The target is the molecular chaperone DnaJ from an unclassified Pseudoxanthomonas, possibly a single domain of it, with residues written without a prefix: MRRLALVAMLGLGISAAAFAQDIAESPDSDIGYASPEAALEALRNKPGVTLKEQNDWVVLNDRETLTLWSITTAQHPAHPTAVKRAVLEKDGGVYLDMQVKCGASKAVCDEVVRQFQQLNDGIRKSMGQ

The starting antibody Fv, numbered sequentially along its heavy (H:) and light (L:) chains, is: VH: QVQLVQSGAEVKETGESLNISCKVSGNSLGSPYVSWVRQMPGNGLEWMGRINLYDSSTNYRPSFQGHVTISADKSTSTAYLQWRSLKASDTAMYYCARKELYFPLELITAIVLLIWGQGTMVTVSS VL: EIVMTQSPLTLPVTPGAPASISCRSSQSLLYRDGFSYLDWYLQKPGQSPQLLIYLASNRFSGVPDRFSGSGSGTDFTLKISRVEAEDVGVYYCMQSLEGLDFGQGTRLEIK

Co-folded model of the target and the binder:
């Protein structure tokens, strides 16, 4: 079920508005690290960060900064990629700031962004209820 | 980490007014909505309605509309459930509940879970 | 408003036997993120509801692995592989896709 849930989310539609808001644009790496590999090394050693591998992703939860990281393993088609999702509360709502550093082809990187935008859309939907 | 702390148990008589509270405390990463849930003795859980703590807008289940008032104080992050004139049928346990972000280790994403207050028992005698 | 229908409403079980509880929603709970927004709660006597399963099939932290959830869309099942005395209480399914709605509850009893 968990593997299938991830695959099912990969096949879902796209929200154009959420897509525009979630795209990273900084040349200094809006993820706050020079590379996905640098992020993984720093976060793996950071106290209070929990880590799990699932479906060729390393998922790290940094509770100190309310940030969820998804960083590819070498086996993932999108390798090397890091997805940073920081949770902000603003104006009575939950705001997800998503930054992506993706070193794969454009088509692969675009699909990664689309899939995480769908996940973010689900969080926003649920919080609005 | 968020907690919903409800006011204490109430023993009231028919016709009295009552205001019970639900304070959202701790580091808040949740929905602006606080829901109220009723559980009559020996019965199941019933969603009554919700309030947005930010703008005080409300939504009621139609069967509760006009029978209770849901309100909030944004400055204290507190939601209220209020009766102008209690009836014996208002005897019940009342919970508040709020959606919060949760970061499970078994998924690649954050998810949303409902966090419950401890409950407020209201007993109304004639 | 989504109508949530549980069956059975009362479930007497011999200790150590499996148990199964069904929940059906009047509308699909499957959202475009791939999750079905269906949670299972246990309310033990004298206690607040406690989360068991979230998003149809995920065990909440600390919940024993004898509890499992399955289903998608409109039909969901909670299973307990081996019922223990501490499992006594009322089980609720709850939808969280459009507001909140609860099933009627299933009272699990040791016979």

All structures and effects described here are computed predictions for the binding interface, not measurements.

Problem: What does L:Y37F/L:S57I do to the starting design?

Solution: Predicted affinity falls. In CDR-L1, L:Y37 hydrogen-bonds to the backbone of G122 and rests against S126, both in a target helix. Phenylalanine touches both but lacks the hydroxyl for that bond, a plausible cost. L:57 makes no lasting contact either way, and the pose shifts, so neither mutation can be blamed alone. The starting design remains the template, the best design so far.

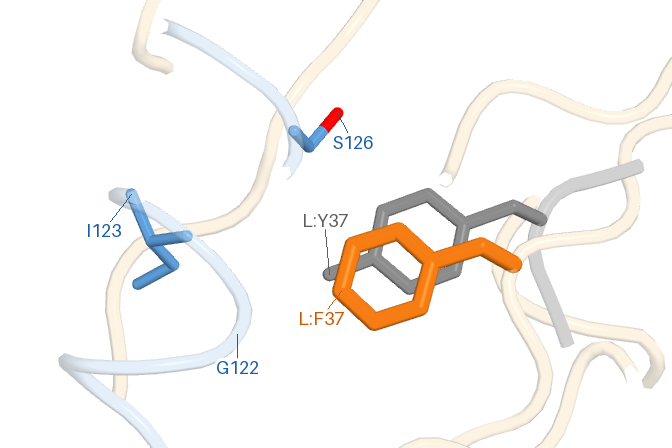
L:Y37F beside G122, I123 and S126, with the old side chain gray, the new one orange and target residues blue. Only one of the repeated predictions is pictured each time, with dashes for its possible hydrogen bonds; some don't hold up in repeat predictions, and the text doesn't count them.

Problem: How does H:S31R in CDR-H1 fare?

Solution: It is predicted to be neutral. Serine hydrogen-bonds to the backbone of M127. Arginine loses that bond but still touches M127 and reaches Q129, while H:R50 loses its bond to the Q129 backbone. Gains and losses may cancel, and the template stays.

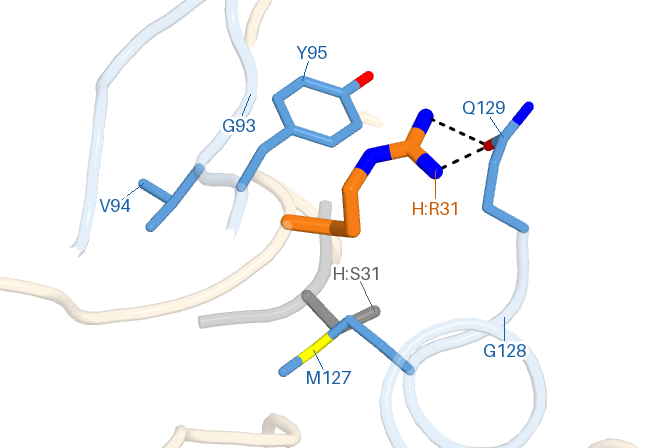
H:S31R near V94, M127, G128 and Q129.

Problem: What happens with L:Y31W/L:Y37F?

Solution: The modelled interaction gets weaker. Tryptophan preserves L:Y31's hydrogen bond to D121 and its contact with K125, but leaves G122. L:F37 again cannot bond to the G122 backbone. Both mutants carrying it lose ground, which suggests the hydroxyl matters, though it is never removed alone.

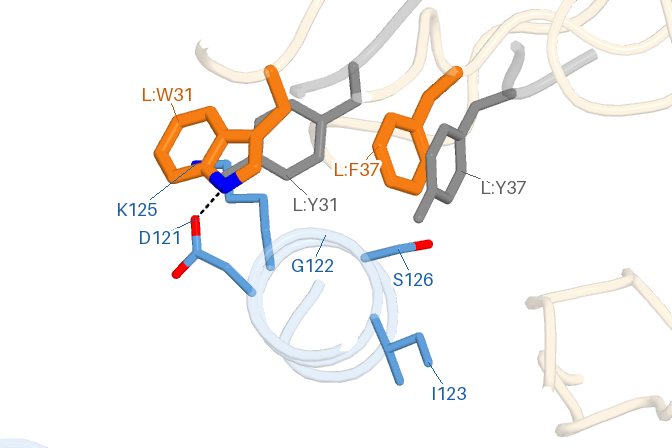
L:Y31W/L:Y37F with D121, G122, K125 and S126.

Problem: What is the effect of H:Y54S/H:Y102F?

Solution: Predicted binding is improved. In CDR-H2, H:Y54 lies against the loop residue G92, which serine only grazes. H:102, in CDR-H3, has no persistent target contact with either ring. These contacts do not explain the gain, although H:L105 now meets L51 and K52 on a target strand. This mutant becomes the template.

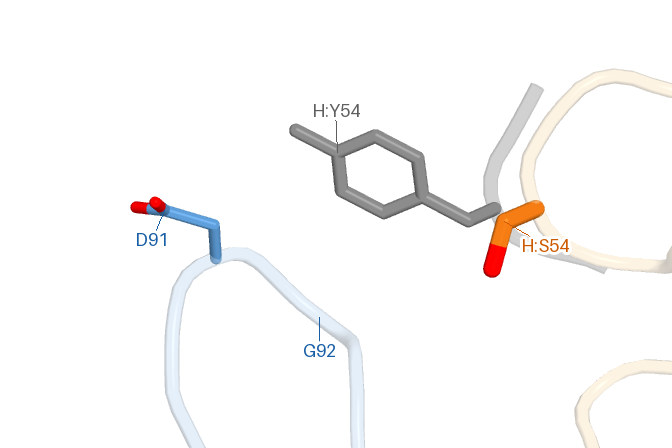
H:Y54S beside D91 and G92.

Problem: How does the template respond to H:T109I/L:D33Y?

Solution: Predicted affinity falls sharply. H:T109 hydrogen-bonds to R85 and touches L119; isoleucine, having no hydroxyl, keeps only the L119 contact. L:D33 sits against L119 and G122, and the bulkier tyrosine loses G122. H:L105 also leaves L51 and V59. Either mutation could be responsible, and neither is kept.

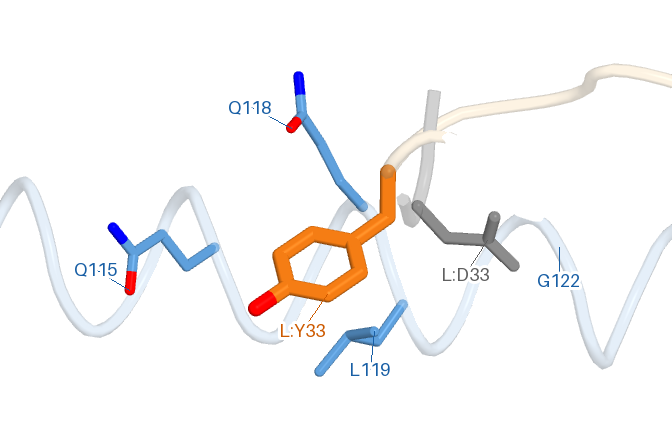
L:D33Y among Q115, Q118, L119 and G122.

Problem: What follows from H:I108W/L:E98Q?

Solution: The pair is predicted to be deleterious. In this template, H:I108 contacts W57, V59, F116 and L119, and its backbone bonds to S70 and R85. Tryptophan retains only F116 and L119, perhaps being too large to sit the same way. In CDR-L3, uncharged glutamine gives up L:E98's salt bridge with K125 and touches Q129 instead.

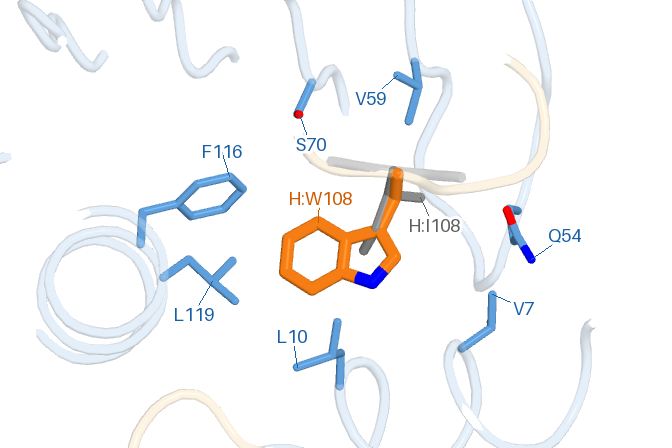
H:I108W with V59, S70, F116 and L119.

Problem: What does H:G30N do in CDR-H1?

Solution: Predicted binding is reduced. Both residues only brush V94 and M127, so direct contacts offer little explanation. Glycine may allow a loop shape that asparagine disfavors. Farther away, L:Y31 loses its hydrogen bond to D121.

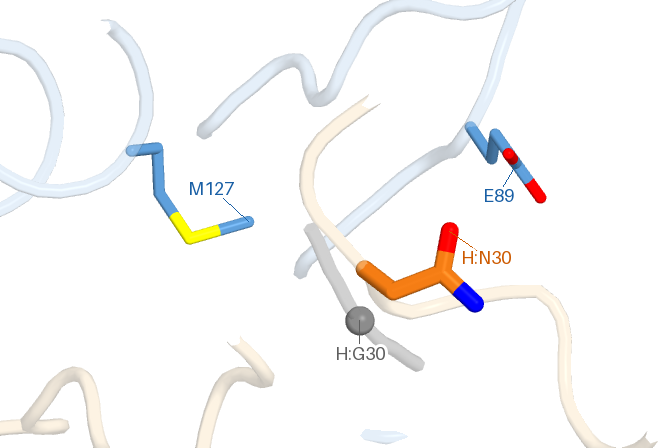
H:G30N near E89 and M127.

Problem: How does H:E106S/H:I108H compare with the template?

Solution: The modelled interaction is weaker. H:106 bonds to Q54 through its backbone, which serine does too. The more polar histidine at H:108 keeps W57 and the backbone bond to R85, but loses V59, F116, L119 and the bond to S70. Neighboring H:T109 also loses its bond to R85, suggesting a disturbed loop.

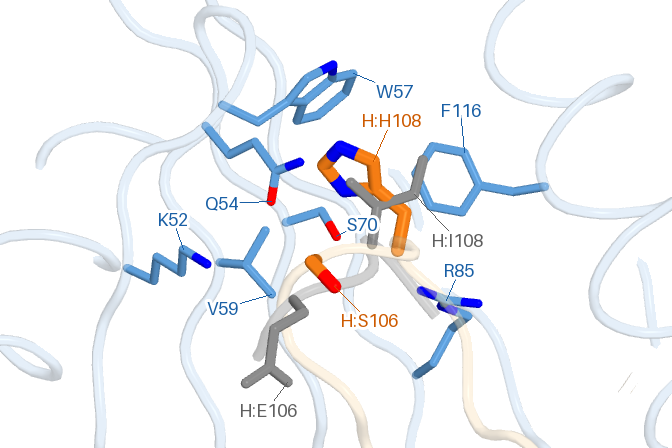
H:E106S/H:I108H with Q54, W57, V59, S70 and R85.

Problem: What comes of H:I108G?

Solution: Predicted affinity rises. Glycine gives up isoleucine's hydrophobic contacts and backbone bonds, and merely skims Q54 and V59. Nearby, H:L101 moves from V87 to I123, and the H:E106 backbone trades Q54 for K52. A flexible residue without a side chain may let CDR-H3 settle more comfortably, outweighing the lost packing. H:G108 joins the template.

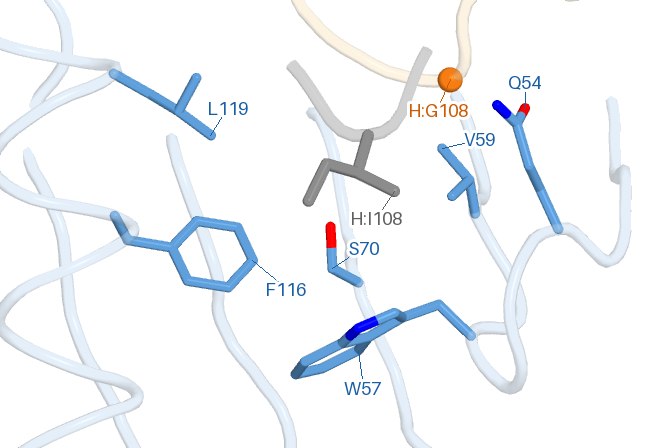
H:I108G with Q54, W57, V59, F116 and L119.

Problem: What does H:L101I/H:G108L change?

Solution: Predicted binding is greatly reduced. H:I101 keeps M127 but swaps I123 for V87. H:L108 gains contact with V59 and a backbone bond to R85, while H:E106 loses its bond to K52. The result fits a preference for glycine at H:108, but isoleucine's branching near the backbone at H:101 could also contribute.

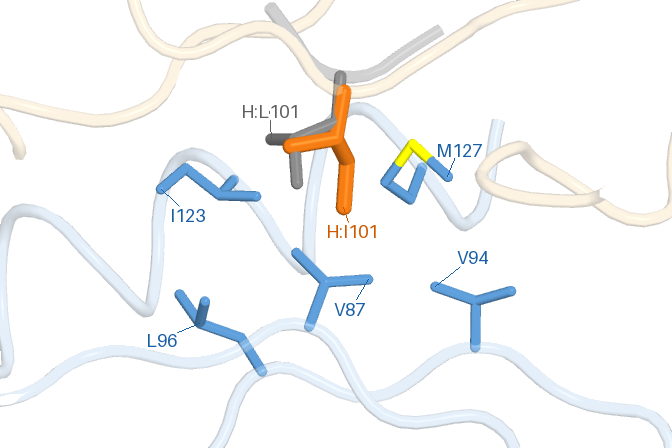
H:L101I with V87, I123 and M127.

Problem: Where does H:P32A/H:L107F leave the design?

Solution: The modelled interaction weakens. H:P32 nestles against G92 and G93, whereas alanine hardly reaches G92 and lacks proline's rigidity. H:L107 only grazes the target, and phenylalanine's larger ring adds no firm contact. The H:E106 bond to K52 is also lost. The template stands.

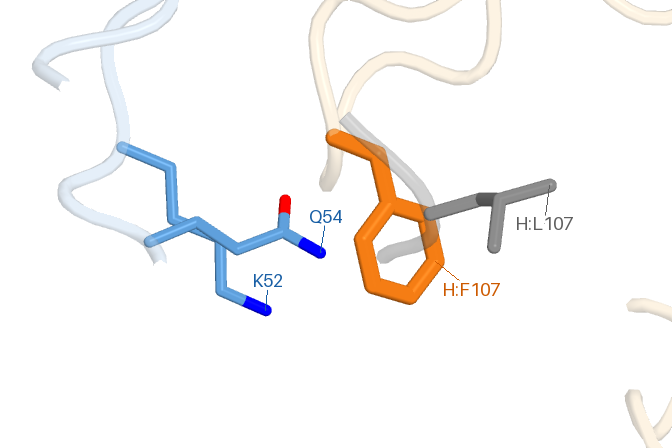
H:P32A/H:L107F, showing H:107 near K52 and Q54, with the old binder overlaid on the new pose.

Problem: What is the effect of H:F103Y in CDR-H3?

Solution: It is predicted to be strongly deleterious. H:F103 lies across N61, L68 and V87 on the target's strands. Tyrosine keeps N61 and L68 but exchanges V87 for V59, and the pose shifts. Only a hydroxyl is added, so this largely nonpolar site probably has no room or suitable partner for it.

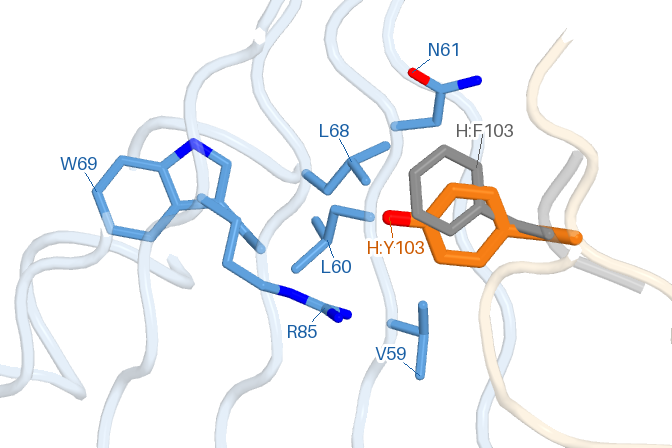
H:F103Y with V59, N61 and L68, the old binder overlaid on the new pose.

Problem: How does H:L107P/L:L97G fare?

Solution: Predicted affinity drops steeply. Proline contacts T50, L51, K52 and V59, far more than leucine did, but restricts the backbone. Glycine removes the L:L97 side chain that rested against K125. The pose shifts and H:R50 loses Q129, so the new contacts may come at the expense of the wider fit.

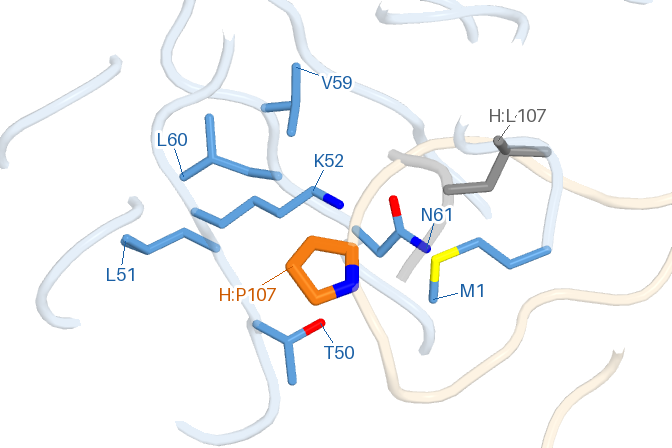
H:L107P with T50, L51, K52 and V59, the old binder overlaid on the new pose.

Problem: What happens with H:L105K?

Solution: The modelled interaction gets much weaker. Leucine lies against K52, while lysine touches T50 instead. A positive charge is probably unwelcome near K52, where leucine can pack without repulsion.

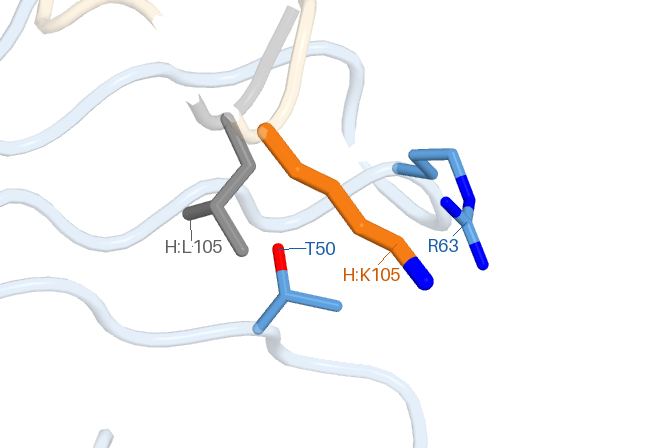
H:L105K near T50 and R63, with the old binder overlaid on the new pose.

Problem: What does H:S54Y/H:V112P do?

Solution: The pair is predicted to be beneficial. The restored tyrosine rests against D91 and G92, which serine scarcely reached. Proline keeps valine's contacts with I123, S126 and M127, and may stiffen CDR-H3 in a suitable shape. H:L105 also gains V59 and L60. The credit cannot be divided, and both mutations enter the template.

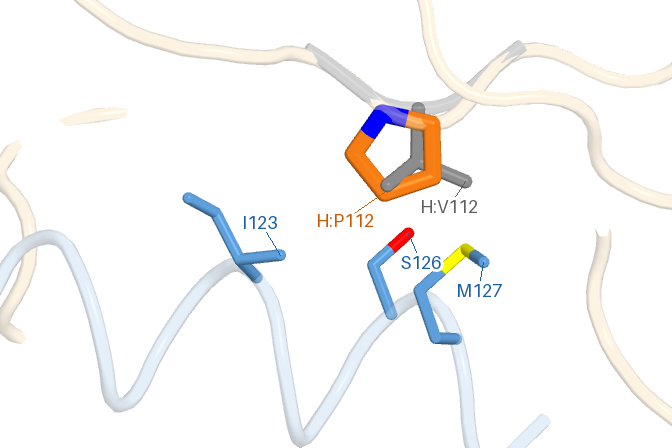
H:V112P with I123, S126 and M127.

Problem: What is the result of H:P32K/H:L107Q?

Solution: Predicted binding is reduced. Lysine loses proline's contact with G93 and only brushes G92. H:107 has no lasting contact before or after, but nearby H:L105 leaves L51, V59 and L60. Both mutants replacing H:P32 do worse, though each also changes H:107. The template stays.

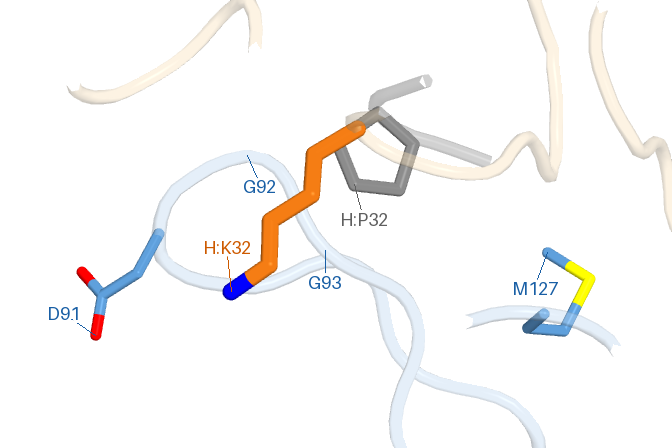
H:P32K near D91, G92, G93 and M127.

The best design overall carries H:Y102F/H:I108G/H:V112P, with H:54 back to tyrosine. Its interface is confidently modelled, and its predicted binding is far better than at the start: VH: QVQLVQSGAEVKETGESLNISCKVSGNSLGSPYVSWVRQMPGNGLEWMGRINLYDSSTNYRPSFQGHVTISADKSTSTAYLQWRSLKASDTAMYYCARKELFFPLELGTAIPLLIWGQGTMVTVSS VL: EIVMTQSPLTLPVTPGAPASISCRSSQSLLYRDGFSYLDWYLQKPGQSPQLLIYLASNRFSGVPDRFSGSGSGTDFTLKISRVEAEDVGVYYCMQSLEGLDFGQGTRLEIK

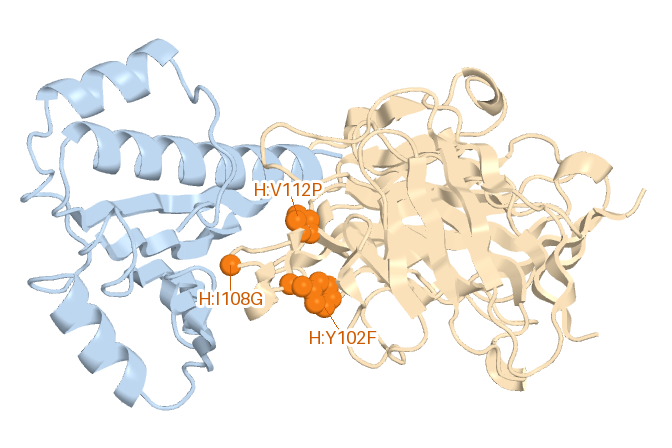
The final complex, with the target pale blue, the binder pale orange and side chains that differ from the start as orange spheres.

On the target's strands, the predictions favor nonpolar side chains: phenylalanine at H:103 against N61 and V87, and leucine at H:105 against the stretches around K52 and V59. They favor glycine at H:108, whose backbone bonds to R85 in the final model, beside the hydrogen bond from H:T109. Glycine is also preferred to asparagine at H:30.

Along the helix, the best model uses compact, nonpolar H:P112 against I123, S126 and M127, the L:Y37 hydroxyl at G122, and complementary charges, L:R32 with D121 and L:E98 with K125. H:R50 bonds to the backbone at the target's end, while H:P32 and H:Y54 cover D91 to G93. Support for these is less direct, coming from contacts and paired mutations.

The predictions most clearly disfavor a hydroxyl at H:103 and a positive charge at H:105. Larger residues at H:108 also look unfavorable, even when they add contacts.